A tyrosine, flanked along its helix by an aspartate, a methionine and a histidine, marks this site on glutathione peroxidase from Rhodobacterales. Nearby loops add leucines, a cysteine and several acidic side chains. An 86-residue minibinder faces them with its second and third helices and the loop between.

Target sequence: MTAAAAATGERNGQMPHVTLNSIDGGEIDLGDYAGKPILLVNTASLCAFTPQFAGLQDLWDAYRSDGLMVLAVPSDDFRQELENEEAVRDYCAMHFGIDMPMTAITPVLGEGAHPLYLWLAGEGVVPKWNFHKVLIDRDGRVITDWPSAVQPMSPMITEAVEGALGG

Starting binder: MSREEMIEFIEREHERLMRRNRDLEGVPEGRRILREARLIREQAEFLLRWLKLSERSRRRVLEYFEEEVEESRRALERVREEVRRR

In silico complex, binder last:
């Protein structure tokens, strides 16, 4: 993506093939998911929306064999995260039993955001709170996004996911 | 405040909220808010009991619990006022 394209926010641009650090200490290379739709969700541990982790896991379980990636991106940008990755990982694993891909704690807002979220901002998508959802199609283009209150297994999301997988 | 003292504080504040609003368990919106408050208490106690958190993270857990209890209290007061108008 060029700098001019990012500034307009109106381009049908493709997601850059960037890496994020994994909560487990390795890397998540988005280039490895080329051709697969991605449901991207910024998260936080000290948030009343954390029950949605169960729904995100259900979504992951239901669609991963069809090619969906569900990627959780913990962030302290809304000041509701634990201080380190070990605490976040342990909480999510022990309390929710989730195994979806998850990044290290990552900035998602402003000029200091990770390049993935800088690209999203250029596409007109900026998370408004924790548990904002973004669906990216097989070609790496933003399909749509949803605010925190939309449940992961709601028909709004599941139908969009099925469309991205089928089409 | 020690981890155990934080847990005891959370339990006492939760019991106070439940006791003061027991009359609203028969009201659907009241019952929903009280159920949410129970989940928040369970979350906060889980974090403090089962994770090895830094002092800063423990303090953030306590602050989160206190903020959510206050929001629940205010929401229950609104439900109480609505019931009284009827």

All structures and outcomes here come from computational predictions of the complex, not from measurement. Each mutant is built on the reference, the best design so far, and compared with it. Swaps are always in the binder.

Problem: What does Ser54→His do in the connecting loop?

Solution: Predicted binding is improved, and this mutant becomes the reference. Ser54 hydrogen-bonds to target Glu83; histidine makes a backbone hydrogen bond to that residue and also rests against it. Binder Ser57 gains a bond to Glu83 too, so fuller engagement of this glutamate may explain the gain.

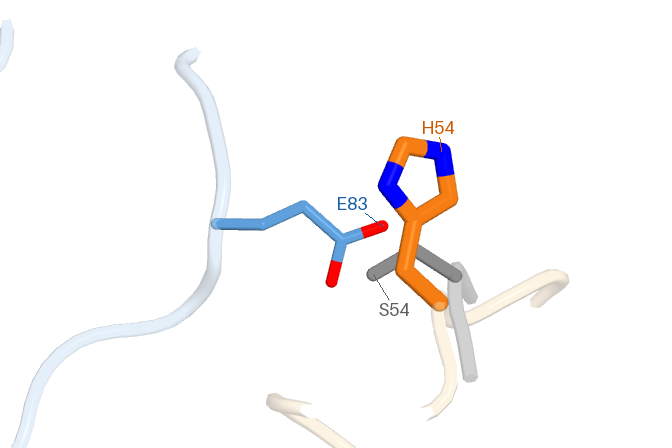
Ser54→His beside target Glu83, with the old side chain gray, the new one orange and the target blue. Throughout, dashed lines are the polar contacts of just the one model drawn; the discussion ignores those that don't recur across predictions.

Problem: How does Arg56→Lys/Val61→Ala fare in the third helix?

Solution: The pair reduces predicted binding. Arg56 lies against target Glu83, whereas lysine finds no lasting partner. Val61 meets target Leu46, which the smaller alanine hardly reaches. Either loss could be responsible.

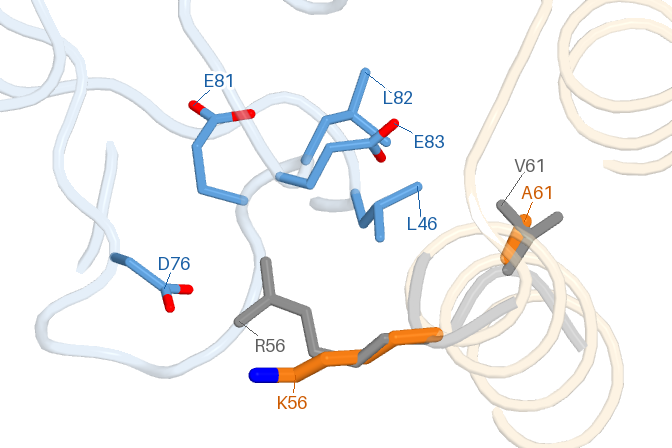
Arg56→Lys/Val61→Ala near target Leu46, Leu82 and Glu83.

Problem: What follows from Tyr64→Trp, further along that helix?

Solution: Predicted binding is reduced. Both rings cover target Leu46 and Cys47, but the hydrogen bond moves from the backbone of Cys47 to that of Leu46. Binder Gln43 also loses its bond to the backbone of target Ser45, perhaps because the larger ring shifts the fit.

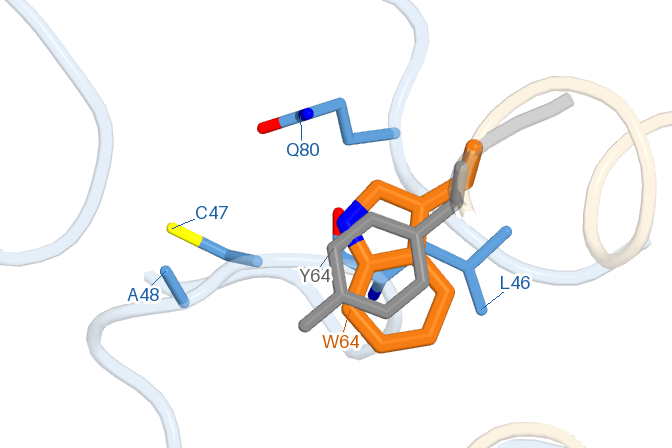
Tyr64→Trp with target Leu46, Cys47, Ala48 and Gln80.

Problem: What happens with Arg60→Glu/Tyr64→Gln, both in the third helix?

Solution: Predicted binding is sharply reduced, and the mutant cannot be placed reliably on the target. In the reference, Arg60 forms a salt bridge with target Asp76 and bonds to the backbone of target Glu81. Glutamate would bring negative charge to this acidic patch, while glutamine removes the ring over target Leu46 and Cys47. Both may contribute.

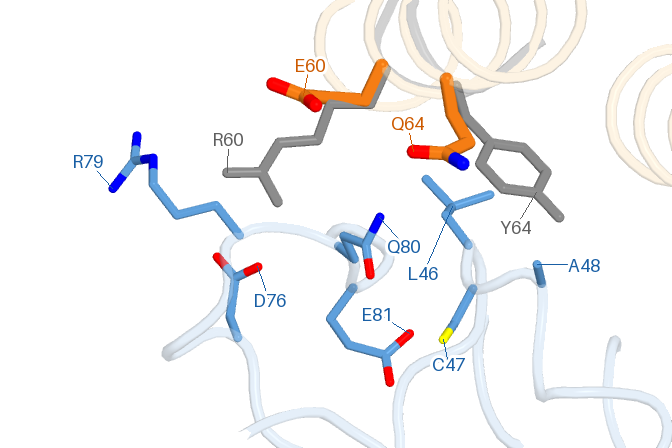
Arg60→Glu/Tyr64→Gln laid onto the reference pose, near target Leu46, Cys47, Asp76 and Glu81.

Problem: How does Phe46→Ile, in the second helix, compare?

Solution: This swap reduces predicted binding. Isoleucine touches the same target residues as phenylalanine: Tyr91, Met94 and His95. Binder Gln43 and Trp50 gain contacts with target His95 and Met94, respectively, while Gln43 loses its bond to target Ser45. The contacts give no clear cause, though a flat ring may fit better than a branched chain.

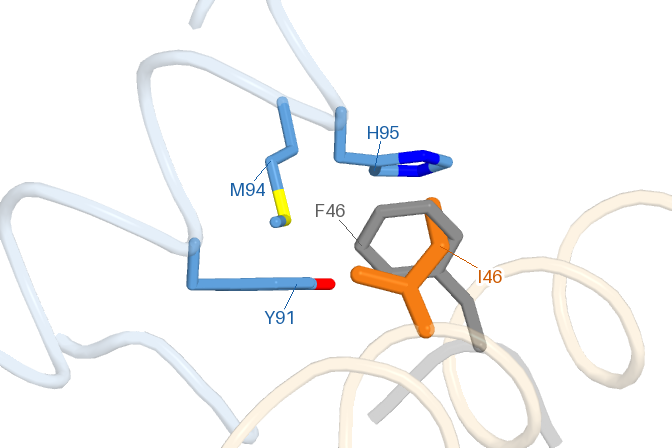
Phe46→Ile facing target Tyr91, Met94 and His95.

Problem: What is the effect of Leu51→Glu in the loop?

Solution: Predicted binding is greatly reduced, with no dependable model of the complex. Leu51 sits against target Asp90 and Tyr91. Glutamate probably sacrifices that nonpolar contact while placing like charge beside the aspartate.

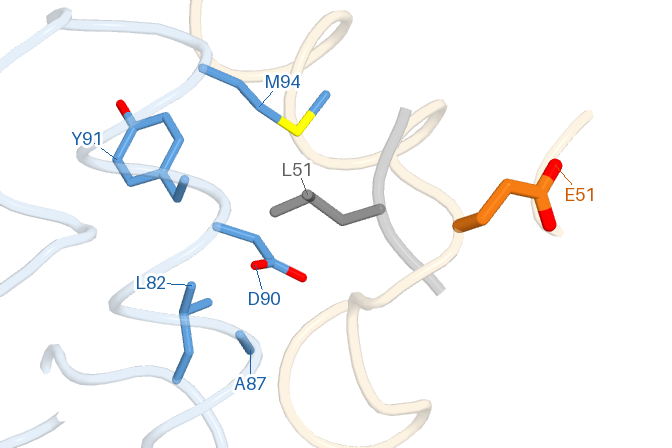
Leu51→Glu laid onto the reference pose, near target Ala87, Asp90 and Tyr91.

Problem: Where does Phe46→Asn leave the design?

Solution: Its predicted binding is reduced. The small, polar asparagine loses target Tyr91 and only grazes Met94 and His95. Binder Trp50 picks up contact with Met94, apparently too little to replace the ring.

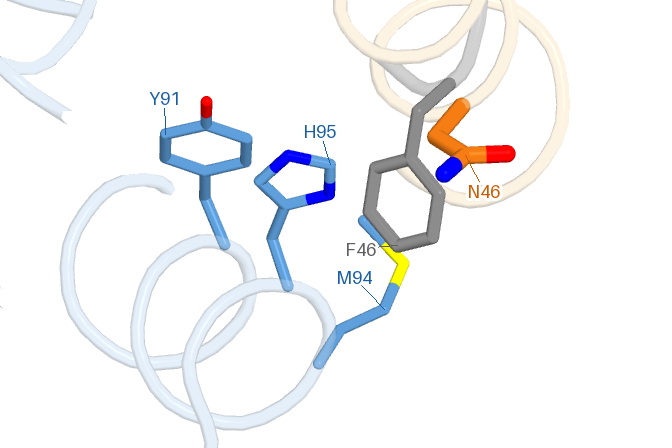
Phe46→Asn beside target Tyr91, Met94 and His95.

Problem: What does Ser57→Asp/Tyr64→Trp do in the third helix?

Solution: Together the swaps improve predicted binding, and both enter the reference. Ser57 bonds only to target Glu83. Aspartate, despite the nearby like charge, bonds to the backbone of target Glu83 and Asn84 and nestles against Leu82 and Glu83. Binder Arg56 and Arg60 gain salt bridges to Glu83, although binder Gln43 and His54 lose hydrogen bonds. Trp64 makes the same contacts as when tried alone. Since it reduces predicted binding there, Asp57 probably supplies the gain, its carboxylate being well suited to backbone NH groups.

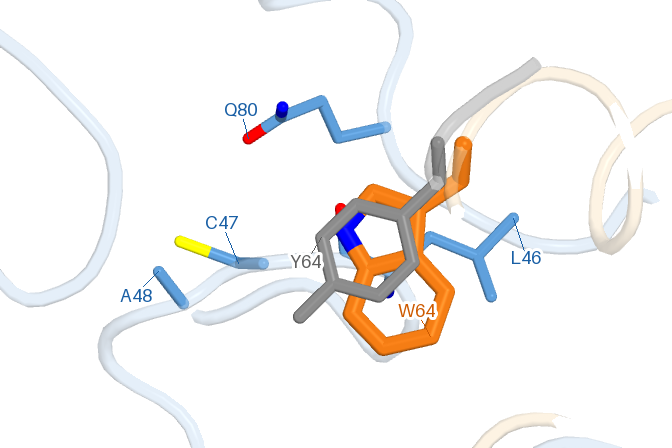
The Tyr64→Trp swap of this pair, with target Leu46, Cys47, Ala48 and Gln80.

Problem: How does the loop swap Leu51→Val turn out?

Solution: Predicted binding is improved, so Val51 is carried forward. Leucine touches target Asp90, Tyr91 and Met94; valine keeps Tyr91 and meets Ala87 instead of the others. Binder Leu53 now reaches target Leu82, suggesting that a shorter nonpolar side chain lets the loop settle more snugly.

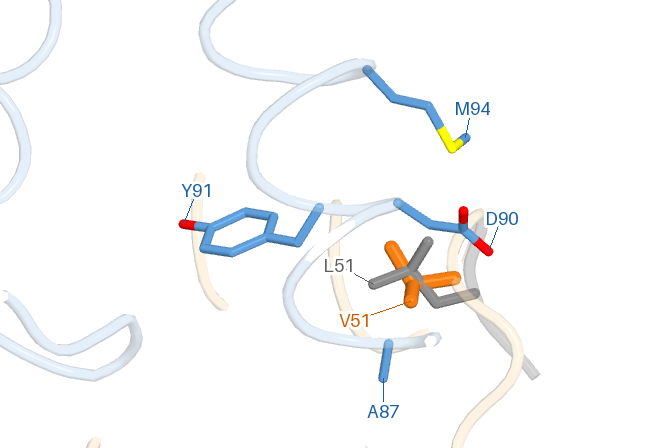
Leu51→Val among target Ala87, Asp90, Tyr91 and Met94.

Problem: What comes of Asp57→Val?

Solution: A large reduction in predicted binding follows, and the binder's placement becomes uncertain. Valine's side chain cannot reproduce the aspartate's hydrogen bonds to the backbone of target Glu83 and Asn84, which likely anchor this end of the helix.

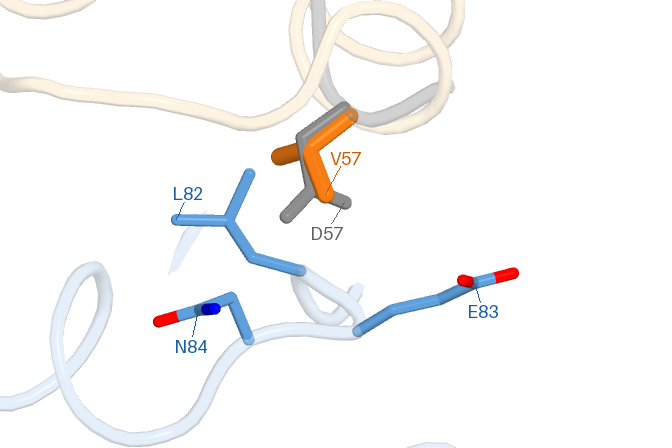
Asp57→Val laid onto the reference pose, beside target Leu82, Glu83 and Asn84.

Problem: What is the result of Trp64→Val?

Solution: Predicted binding is essentially unchanged, and the reference keeps Trp64. Valine loses the hydrogen bond to the backbone of target Leu46 but still touches that residue, plus target Gln80. Binder Arg60 loses its bridge to target Glu83, while binder Ile40 gains contact with target Ala48 and binder Gln43 with target Leu46 and Cys47. These changes may offset one another.

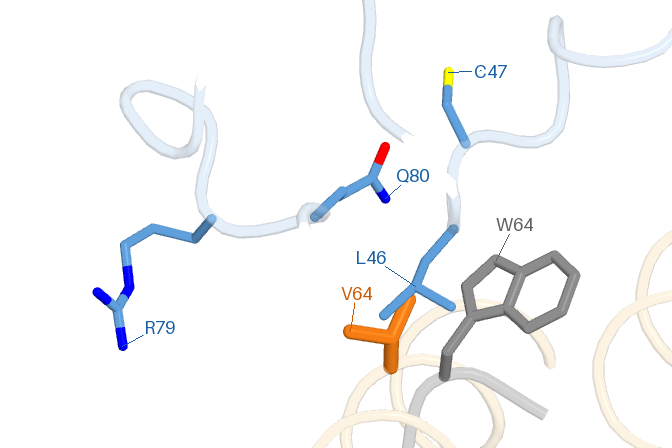
Trp64→Val near target Leu46, Cys47, Arg79 and Gln80.

Problem: How does Arg60→Glu behave by itself?

Solution: The charge reversal reduces predicted binding. Arginine's salt bridges to target Asp76 and Glu83 disappear, as does its bond to the Glu81 backbone, and glutamate merely brushes the surface. Binder His54 gains a bond to target Asn84, but binder Leu53 leaves target Leu82. This acidic patch appears to prefer a positive partner.

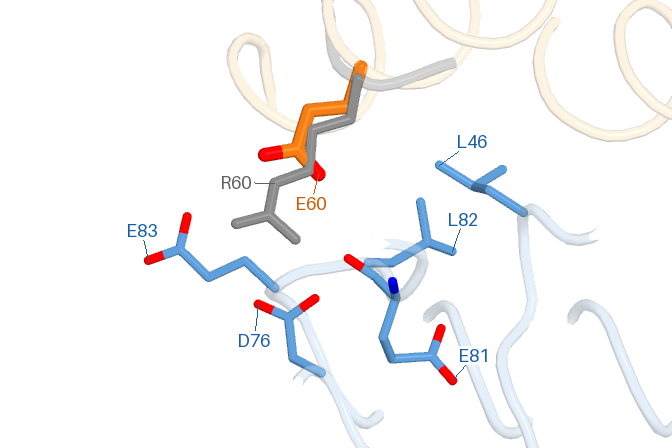
Arg60→Glu with target Asp76, Glu81, Leu82 and Glu83.

Problem: What about Val61→Tyr, one position along?

Solution: Predicted binding is strongly reduced, and no trustworthy arrangement emerges. Val61 only skims target Leu46 and Leu82, but light contact need not mean spare room: tyrosine may be too bulky here.

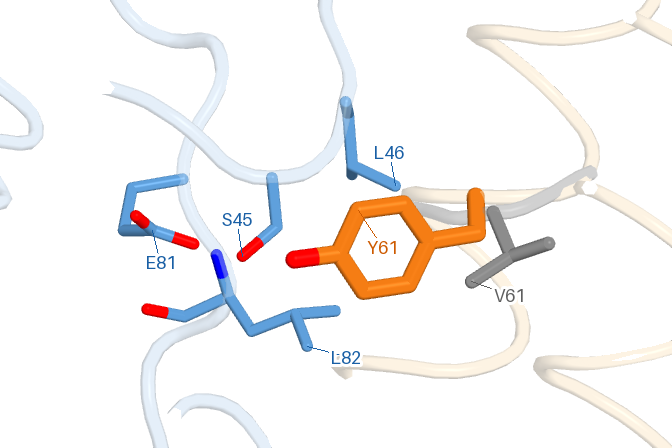
Val61→Tyr laid onto the reference pose, near target Ser45, Leu46, Glu81 and Leu82.

Problem: How does Phe46→Met/Arg60→Tyr, spanning both helices, perform?

Solution: This mutant has much reduced predicted binding and no reliable bound structure. Methionine removes the ring facing target Tyr91, Met94 and His95, and tyrosine cannot form salt bridges with target Asp76 and Glu83. Their shares of the loss cannot be separated.

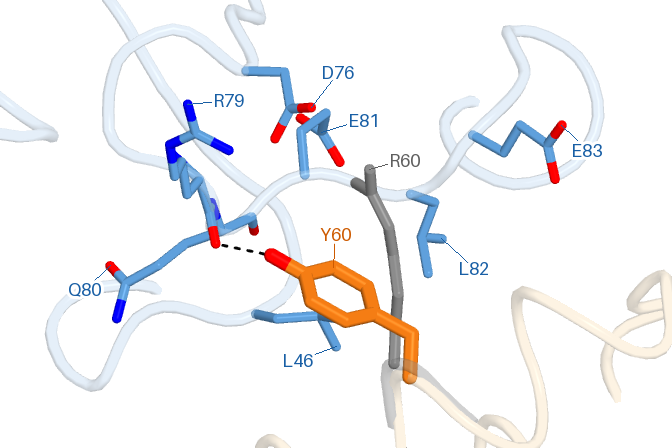
The Arg60→Tyr swap of this pair, near target Asp76, Glu81 and Glu83.

Problem: What does Phe46→Ile do on the current reference?

Solution: Here predicted binding is greatly reduced. Isoleucine retains target Tyr91 and His95 but loses Met94, and binder Arg60 loses its bridge to target Glu83. The penalty exceeds that on the earlier reference, suggesting that a swap's cost depends on the surrounding interface.

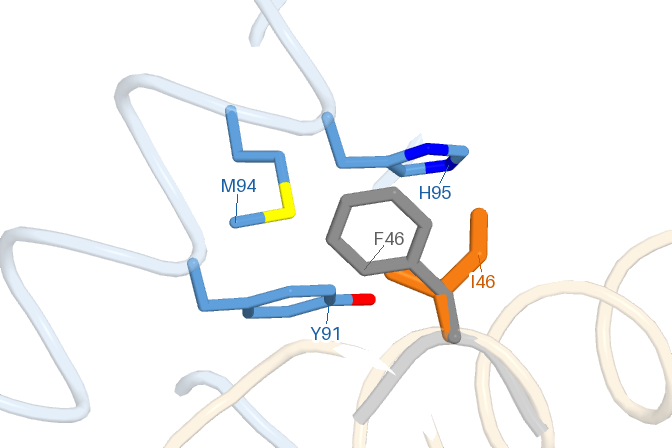
Phe46→Ile on the current reference, with target Tyr91, Met94 and His95.

The best design overall carries Leu51→Val/Ser54→His/Ser57→Asp/Tyr64→Trp. Its predicted binding is greatly improved over the start, and its interface is modelled with confidence.

Final binder: MSREEMIEFIEREHERLMRRNRDLEGVPEGRRILREARLIREQAEFLLRWVKLHERDRRRVLEWFEEEVEESRRALERVREEVRRR

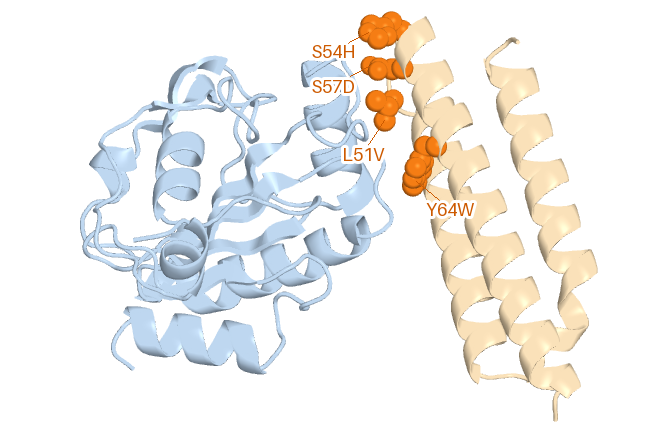
The final complex, with the target pale blue, the binder pale orange and side chains that differ from the start as orange spheres.

The predictions favor a binder that joins nonpolar contact on the target's helix with polar contact on its acidic loop. Around target Tyr91, they favor phenylalanine at binder position 46 and a compact nonpolar residue such as valine at 51. Along the loop, they favor aspartate at binder position 57 to bond to the backbone, arginine at 60 to pair with target Asp76 and Glu83, and histidine at 54. Binder Arg56 and Val61 are worth keeping, although the lysine and alanine swaps are tested only together. Position 64, over target Leu46, accepts tryptophan or valine in the final design. The predictions disfavor glutamate at binder position 51 or 60, valine at 57, a bulky ring at 61 and loss of the ring at 46.